Interviewer: The target is the ribosomal silencing factor RsfS from an unclassified Candidatus Omnitrophota, and the binder is an antibody Fv with a heavy and a light chain.
Target sequence: MKAQQKIDLICKAAYGKKAEEIVIMEMNGRSSFCDCFILMSAPSTVRVRAIVDFIGESMKKKGLSLKHREGYAECTWVLLDYGEVVVHVFHHPTRLFYALENLWGDAPKRNFIK
Starting design: VH: EVQLLESGGGLVQPGGSLRLSCAASGFTVSDSNMAWVRQAPGKGLEWVSLLKSYIDATYYADSVKGRFTISRDNSKNTLFLQMNRLRVEDTAVYFCVRLDQDYPFLFVLWGRGTLVTVSS VL: DIQMTQSPSTLSASVGDRVTMTCRASQTVENVLAWYQQKPGKAPKLLIYQASNLYSGIPSRFSGSGSGTEFTLTISSLQPDDVATYYCQQRLYTPTFGLGTKVEIK

A model of the two together, with the target as the first chain:
Amino acid sequence: MKAQQKIDLICKAAYGKKAEEIVIMEMNGRSSFCDCFILMSAPSTVRVRAIVDFIGESMKKKGLSLKHREGYAECTWVLLDYGEVVVHVFHHPTRLFYALENLWGDAPKRNFIK
Amino acid sequence: EVQLLESGGGLVQPGGSLRLSCAASGFTVSDSNMAWVRQAPGKGLEWVSLLKSYIDATYYADSVKGRFTISRDNSKNTLFLQMNRLRVEDTAVYFCVRLDQDYPFLFVLWGRGTLVTVSS
Amino acid sequence: DIQMTQSPSTLSASVGDRVTMTCRASQTVENVLAWYQQKPGKAPKLLIYQASNLYSGIPSRFSGSGSGTEFTLTISSLQPDDVATYYCQQRLYTPTFGLGTKVEIK
């Protein structure tokens, strides 16, 4: 499955679970292990967990395995590694602090369009 | 047997530089989120720097941004803090800290600390 | 940055006393708060995370409570080994610590 097809599946699943501020960052050489970050946020850790779980279900149904997951127990920042695409699901305040868009401020960014 | 051991502290003049090392044993530094936390003599604790290892992202407190650099050498299982343009207010015991994987900024393992004194 | 205010700054009690100390955040940190113990000359040690969860290996006489902006750490029966300074830490934002409560035996 191509990277764009993974991005579309992940964003659609996240949007369906009311993820907010879905941003796709093109990493291309700015990160050593992926082509793209997908950033999103939610107003509560409960919603973060629901988003993460549904992304996982949707990817599993397409036969796509998760390589790494981090932060799931607290759900203030959950990292999901799907190879060329790494997903970051944040509780709102946590997103503001870590500010991944700023760390790679020169990376091309686009909003998910429904 | 899981341990963190800091070294490289000492006396330095304002404007000088110092590099702290933190040797890890019993776990792999590249698999863990790591941080530096400092404590000025007789004072409270202040977070200094974070390395989010999986994505190789680094973060700094505003008081040290642009002056300090966190890094690691995976072949030596060692974390570093490069400190440049040191100020008197940087005087502190510096702790190397391992974070919990699932609880951001939860400091689960601390080294013994190394003293940095910045004095003219 | 989120300011963490601890009170009292120093607390003296007898062995066996119930000891309570407080930590106040300048804005809500939900339950994303930790407590650490630091004995003289030693590194801090994690006691409590997520406001009320006891970390592995910590004696059950330690407990934490609260959410939002107000938090408490309680030692149900003070022991000589509990002489230390106790720090609260919020972890929801840029991590910040209180200035500590020093616990002494009188």
Every structure and every binding effect discussed here is a computed estimate, and only experiments could confirm any of it. The first candidate carries light R91G, counting straight along the chain. R91 sits in CDR-L3 and forms a salt bridge with the target's E74. What's the effect on binding to the target?

Designer: Negative, and the predicted drop is large. With G91 the model no longer settles on a way for the antibody to sit on the target, so there are no new contacts to read. The likely reason is charge: glycine has no side chain, so nothing there can answer the acidic E74. The working design keeps R91.

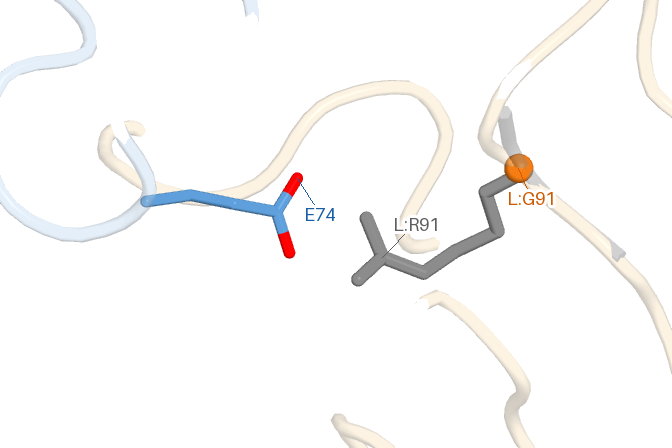
Light R91G laid onto the earlier design's pose, near target residue E74; the old side chain is gray, the new one orange and the target blue. Each close-up shows one of several predicted models, with close polar atoms joined by dashes; the text follows the consensus of the predictions, so the two can differ.

Interviewer: Next, a candidate with two mutations, heavy Y54R and light V32N. Y54, in CDR-H2, packs against the target's F33, H68, L79 and D81 and also hydrogen-bonds to D81. V32, in CDR-L1, only grazes E74. I only have budget for variants that improve binding. Does this pair qualify?

Designer: It doesn't; predicted binding falls a long way. The model offers no dependable placement for either new side chain. R54 gives up an aromatic ring and N32 swaps a nonpolar side chain for a polar one, but the two arrive together and the contacts can't say which does the harm. Neither is carried forward.

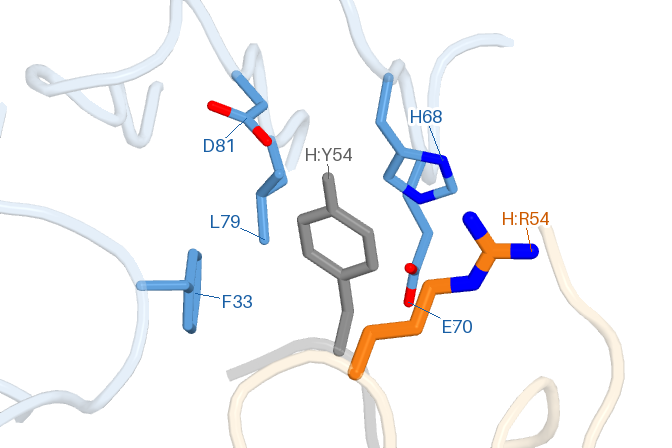
Heavy Y54R laid onto the earlier design's pose, with target residues F33, H68, E70, L79 and D81.

Interviewer: Now heavy Y59F with heavy D102A. Y59, in CDR-H2, packs on the target's Y98, L100 and L103. D102, in CDR-H3, hydrogen-bonds to the backbone of G71 and Y72 and packs on G71 and A73. If the working design acquires both, which way does binding move?

Designer: Downward, most likely, and by a large margin in the prediction. The bound arrangement is no longer resolved. Y59F removes only a hydroxyl, while D102A removes the whole acidic group that holds the target's loop, so the alanine looks like the heavier loss. That is an inference, since the pair is never separated here. The working design is unchanged.

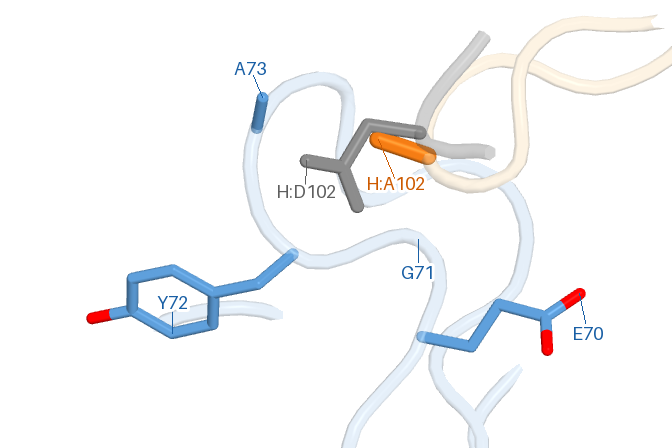
Heavy D102A laid onto the earlier design's pose, with target residues E70, G71, Y72 and A73.

Interviewer: Another pair: heavy N33G and heavy Y103Q. N33, in CDR-H1, makes only slight contact with the target's E70. Y103, in CDR-H3, packs on A73 and E74. The effect on binding?

Designer: Negative, with a large predicted loss. No trustworthy pose comes back, so what G33 and Q103 would touch is unknown. Both mutations trim the binder: one deletes a side chain, the other replaces an aromatic ring with a smaller polar group. Lost contact surface is a reasonable guess, but the blame can't be divided. Both are dropped.

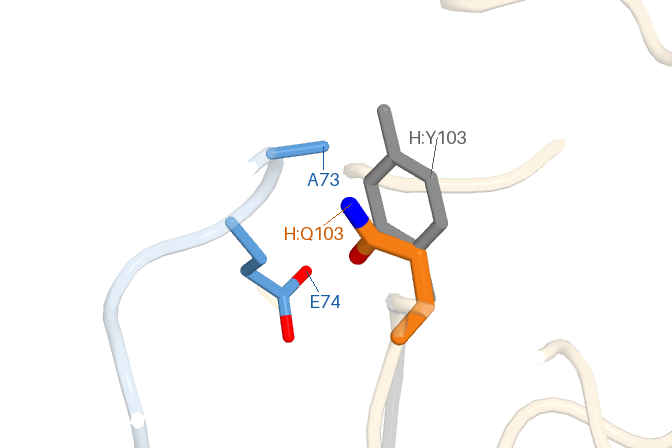
Heavy Y103Q laid onto the earlier design's pose, with target residues A73 and E74.

Interviewer: The next candidate has heavy Y103F and light Y93R. Y103 has the same A73 and E74 contacts as before, and Y93, in CDR-L3, packs on the target's P93. Does it qualify for a budget that only covers improvements?

Designer: It doesn't; binding is predicted to go down sharply. The model can't place this interface with any assurance either. F103 keeps the ring and loses only the hydroxyl, whereas R93 puts a flexible charged chain where an aromatic one met a proline. The second change looks more disruptive, though the pairing leaves that unproven. The working design stays put.

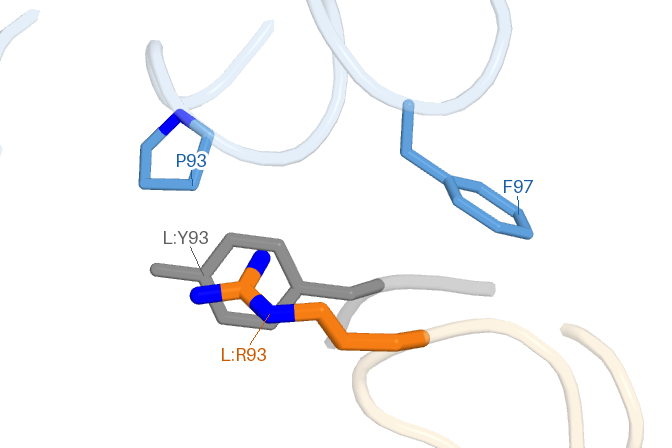
Light Y93R, with target residues P93 and F97.

Interviewer: A single mutation now, heavy F105H. F105 is in CDR-H3 and packs on the target's Y98. Suppose the working design takes it on: which direction?

Designer: Downward, most likely, and far down by the prediction. The complex loses its defined geometry in the model. Histidine is still aromatic, but it is smaller and more polar than phenylalanine, so it probably makes a poorer partner for Y98. Since this mutation is alone, the loss belongs to it. F105 stays.

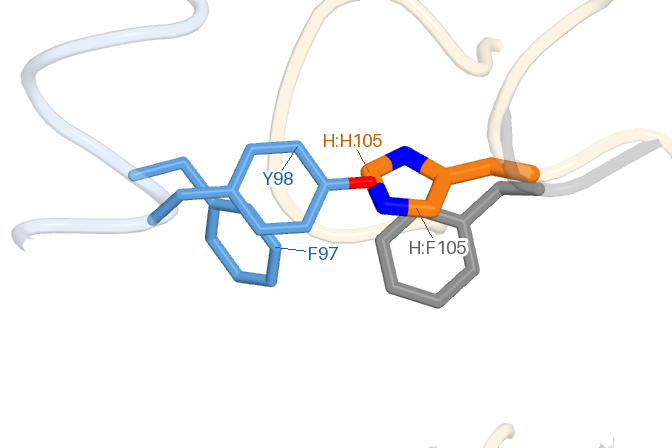
Heavy F105H laid onto the earlier design's pose, with target residues F97 and Y98.

Interviewer: Then heavy L50I with heavy I55M, both in CDR-H2. L50 has only a light touch on the target's Y98, while I55 packs on F33, F37, W77 and H88. What's the effect?

Designer: Negative, and strongly so in the prediction. Where M55 would end up is unclear, because the modelled pose can't be relied on. All of these side chains are nonpolar, so shape is the likelier issue: methionine is longer and floppier than the compact, branched isoleucine. L50I comes along with it, so that stays a suspicion. Neither mutation is kept.

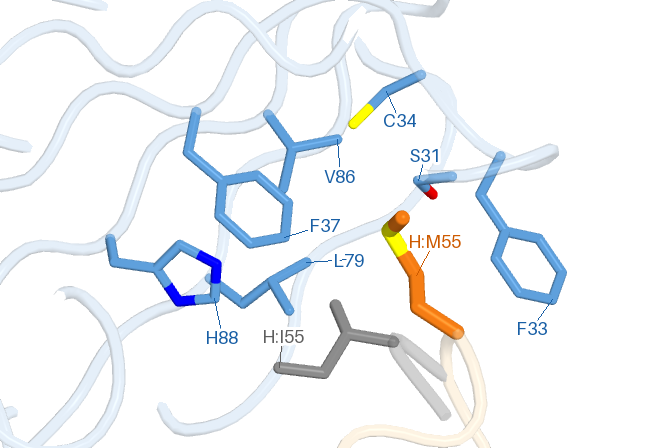
Heavy I55M, with target residues including F33, F37, L79, V86 and H88.

Interviewer: Heavy P104E and light Q50Y come next. P104, in CDR-H3, makes faint contact with the target's E74, T76 and Y98. Q50, in CDR-L2, hydrogen-bonds to E74. Would you spend the improvement budget on this one?

Designer: No, it doesn't qualify; predicted binding drops heavily. The model loses hold of the binding mode. E104 would bring a negative charge close to the acidic E74, and like charges repel, while Y50 gives up the amide that met the same residue. Either could hurt, and the pair can't tell them apart. The working design still stands as it started.

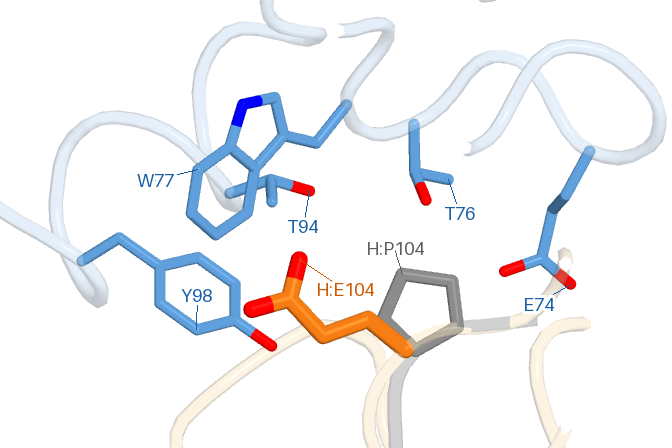
Heavy P104E laid onto the earlier design's pose, with target residues E74, T76, W77, T94 and Y98.

Interviewer: Here is Y54R again, this time with heavy Q101L. Y54 still has its F33, H68, L79 and D81 contacts, and Q101, in CDR-H3, packs on the target's E70. Where does binding go if the working design acquires both?

Designer: Upward, most likely; the prediction is a plain improvement. R54 now packs on H68 and hydrogen-bonds to it, while the contacts with F33, L79 and D81 drop out. L101 still packs on E70, and its backbone pairs with the backbone of G71. D102 no longer packs on G71. A polar, charged chain plausibly suits H68, but the gain belongs to the pair. Both mutations join the working design.

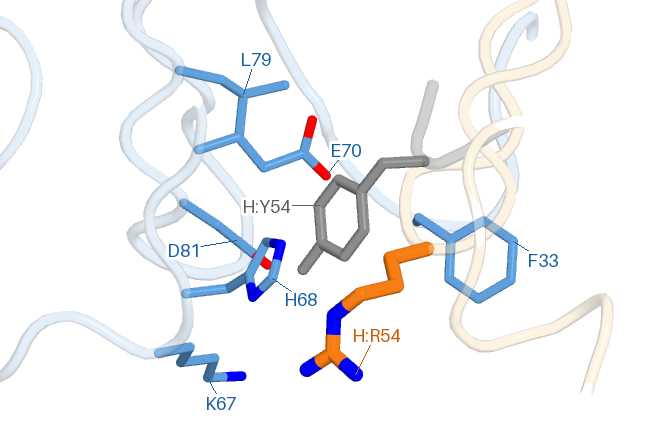
Heavy Y54R, with target residues including F33, H68, E70, L79 and D81.

Interviewer: On that new base, heavy D102A returns, now with light E30D. D102 hydrogen-bonds to the backbone of the target's G71 and packs on A73. E30, in CDR-L1, hydrogen-bonds to H91. The effect?

Designer: Negative, with a steep predicted fall. Once more the model finds no convincing pose. Alanine can't make the hydrogen bond that the acid made, and D30 keeps its charge but is shorter, so it may not reach H91. This is the second pair containing D102A to fail badly, which raises suspicion without isolating it. D102 and E30 remain.

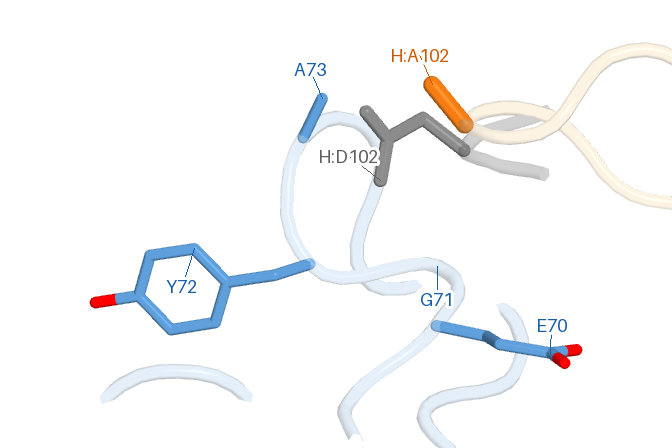
Heavy D102A laid onto the earlier design's pose, with target residues E70, G71, Y72 and A73.

Interviewer: Heavy A57E, on its own. A57 is in CDR-H2 and has no lasting contact with the target. Does it qualify as an improvement?

Designer: It doesn't; binding is predicted to go down by a lot. The pose becomes undefined, so E57 has no readable contacts. There was no contact to lose, so the harm probably comes from what is added: a larger, charged side chain at a spot that held a tiny one. A57 is retained.

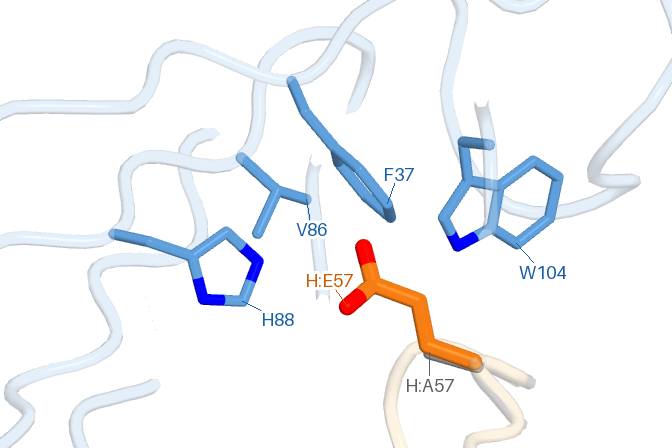
Heavy A57E laid onto the earlier design's pose, with target residues F37, V86, H88 and W104.

Interviewer: The same position again: heavy A57M together with heavy N33K. In the working design N33 hydrogen-bonds to the target's E70, and A57 still touches nothing steadily. Which direction?

Designer: Downward, most likely, though this predicted loss is plain rather than drastic. The pose holds this time. K33 forms a salt bridge with E70, and M57 packs on L103. Both contacts look attractive on paper, yet the candidate ranks lower, and the contacts don't explain why. The working design keeps N33 and A57.

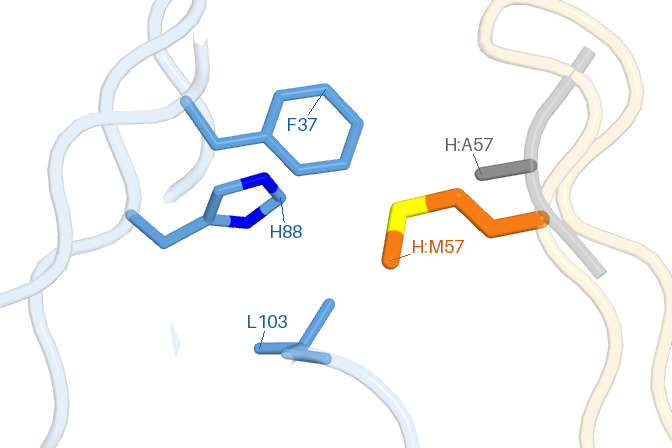
Heavy A57M, with target residues F37, H88 and L103.

Interviewer: Next, heavy K52M alone. K52, in CDR-H2, forms a salt bridge with the target's E70 and packs on W77. What happens to binding?

Designer: Positive, by a plain margin in the prediction. M52 gives up the salt bridge and keeps the packing on W77. The likely reason is polarity: a nonpolar chain suits the broad aromatic face of W77 better than a charged one, and that seems to outweigh the lost charge pairing. The mutation stands alone, so it earns the credit, and it is carried forward.

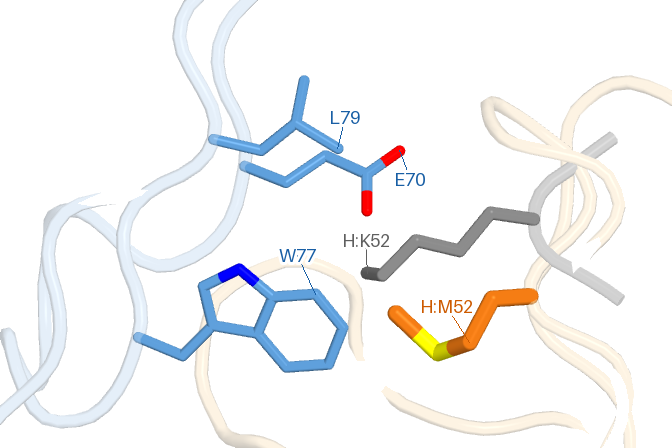
Heavy K52M, with target residues E70, W77 and L79.

Interviewer: Now heavy M52Y with heavy D102E. M52 packs on W77. D102 hydrogen-bonds to the backbone of G71, Y72 and A73, and packs on A73. Does the pair deserve a place in an improvements-only budget?

Designer: It qualifies; predicted binding goes up plainly. Y52 still packs on W77, and E102 keeps its hydrogen bonds to the backbone of Y72 and A73 and its packing on A73, though it lets go of G71. An aromatic ring is a natural partner for W77, and glutamate preserves the acid. The two share the credit, and both enter the working design.

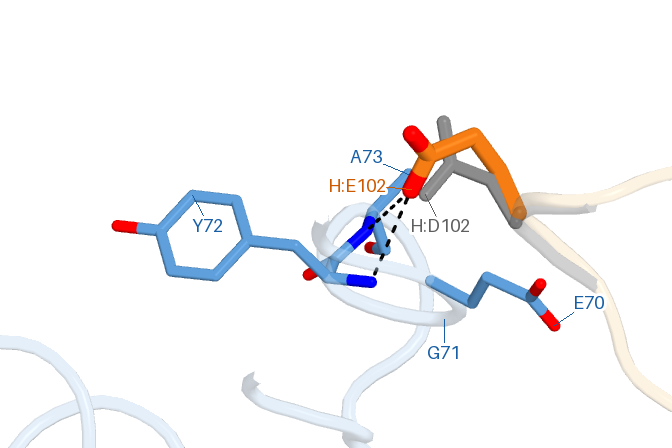
Heavy D102E, with target residues E70, G71, Y72 and A73.

Interviewer: Over to the light chain for T94L, in CDR-L3. The binder's T94 barely meets the target's F97. If the working design gains this mutation, where does binding head?

Designer: Upward, most likely, again by a plain predicted margin. L94 itself makes only marginal contact with the target's L96. Elsewhere, heavy I55 now also packs on L79, and light L92 packs on the target's own T94. A greasier side chain may suit this nonpolar patch, but such thin direct contact doesn't fully account for the gain. L94 is carried forward.

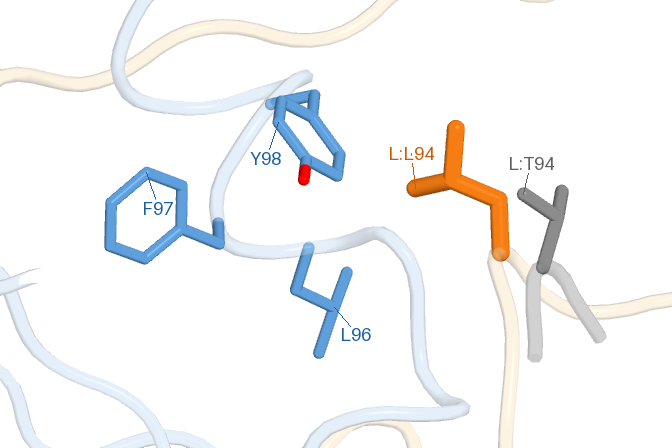
Light T94L, with target residues L96, F97 and Y98.

Interviewer: Heavy Y103Q comes back, this time alone. Y103 packs on the target's A73 and E74. The effect?

Designer: Negative, and the predicted loss is large. The pose is readable here: Q103 still packs on E74 but loses A73. The backbone of heavy E102 gains a hydrogen bond with the backbone of E74, while light L92 stops packing on the target's T94. The extra hydrogen bond doesn't compensate, probably because glutamine lacks the broad aromatic surface of tyrosine. Y103 stays.

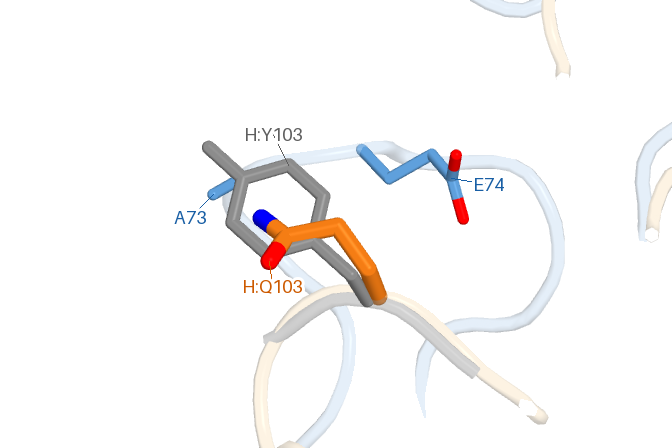
Heavy Y103Q, with target residues A73 and E74.

Interviewer: Last, light Q50H with light R91Y. Q50 packs on and hydrogen-bonds to the target's E74, and R91 holds its salt bridge to the same residue. Does this one qualify?

Designer: It doesn't; binding is predicted to go far down, and the model gives no reliable pose. Both mutations alter the groups facing E74, and tyrosine brings no positive charge to replace arginine's. That fits the loss seen with glycine at 91, though Q50H may contribute. Neither is adopted.

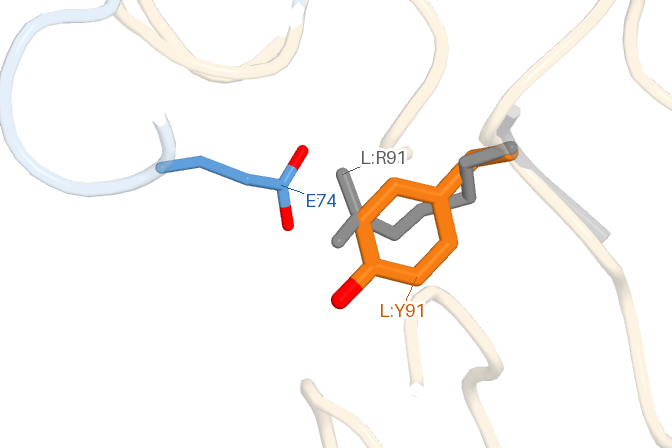
Light R91Y laid onto the earlier design's pose, with target residue E74.

Interviewer: So where does the working design end up?

Designer: The best candidate is the one reached with light T94L. It carries heavy K52Y, Y54R, Q101L and D102E plus light T94L, and it is predicted to bind far better than the start. In its modelled pose, R54 also forms a salt bridge with the target's D81.
Final design: VH: EVQLLESGGGLVQPGGSLRLSCAASGFTVSDSNMAWVRQAPGKGLEWVSLLYSRIDATYYADSVKGRFTISRDNSKNTLFLQMNRLRVEDTAVYFCVRLDLEYPFLFVLWGRGTLVTVSS VL: DIQMTQSPSTLSASVGDRVTMTCRASQTVENVLAWYQQKPGKAPKLLIYQASNLYSGIPSRFSGSGSGTEFTLTISSLQPDDVATYYCQQRLYLPTFGLGTKVEIK

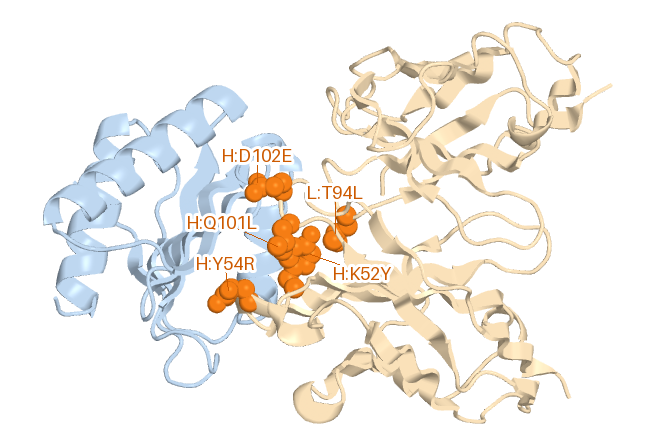
The whole final complex, with the target pale blue, the binder pale orange and the side chains that differ from the start as orange spheres.

Interviewer: What does this target want from a binder?

Designer: The predictions favor a positive charge facing E74. Light R91 supplies it, and glycine alone there is costly. Light Q50 supports it, though its replacements fail only in pairs.

In CDR-H3, they favor an acid at heavy 102 to hold the backbone of the 71–73 loop; alanine fails twice, always with a partner. They favor tyrosine at 103, where glutamine alone is clearly harmful, and phenylalanine at 105, where histidine is. A glutamate at 104, near E74, looks unwise, but that too rests on a pair.

In CDR-H2, position 52 wants a nonpolar or aromatic side chain on W77 rather than lysine. I55 fills a nonpolar pocket and is best left alone. Arginine at 54 works alongside L101 but fails alongside light N32, so its value depends on company. Position 57 is best kept small: glutamate alone is very damaging, and methionine does no good when paired with N33K.

On the light chain, leucine at 94 helps, while tyrosine at 93 and glutamate at 30 are safer kept, with the doubt that paired tests leave. The broader lesson is that an added contact, even a salt bridge to E70, doesn't guarantee better predicted binding.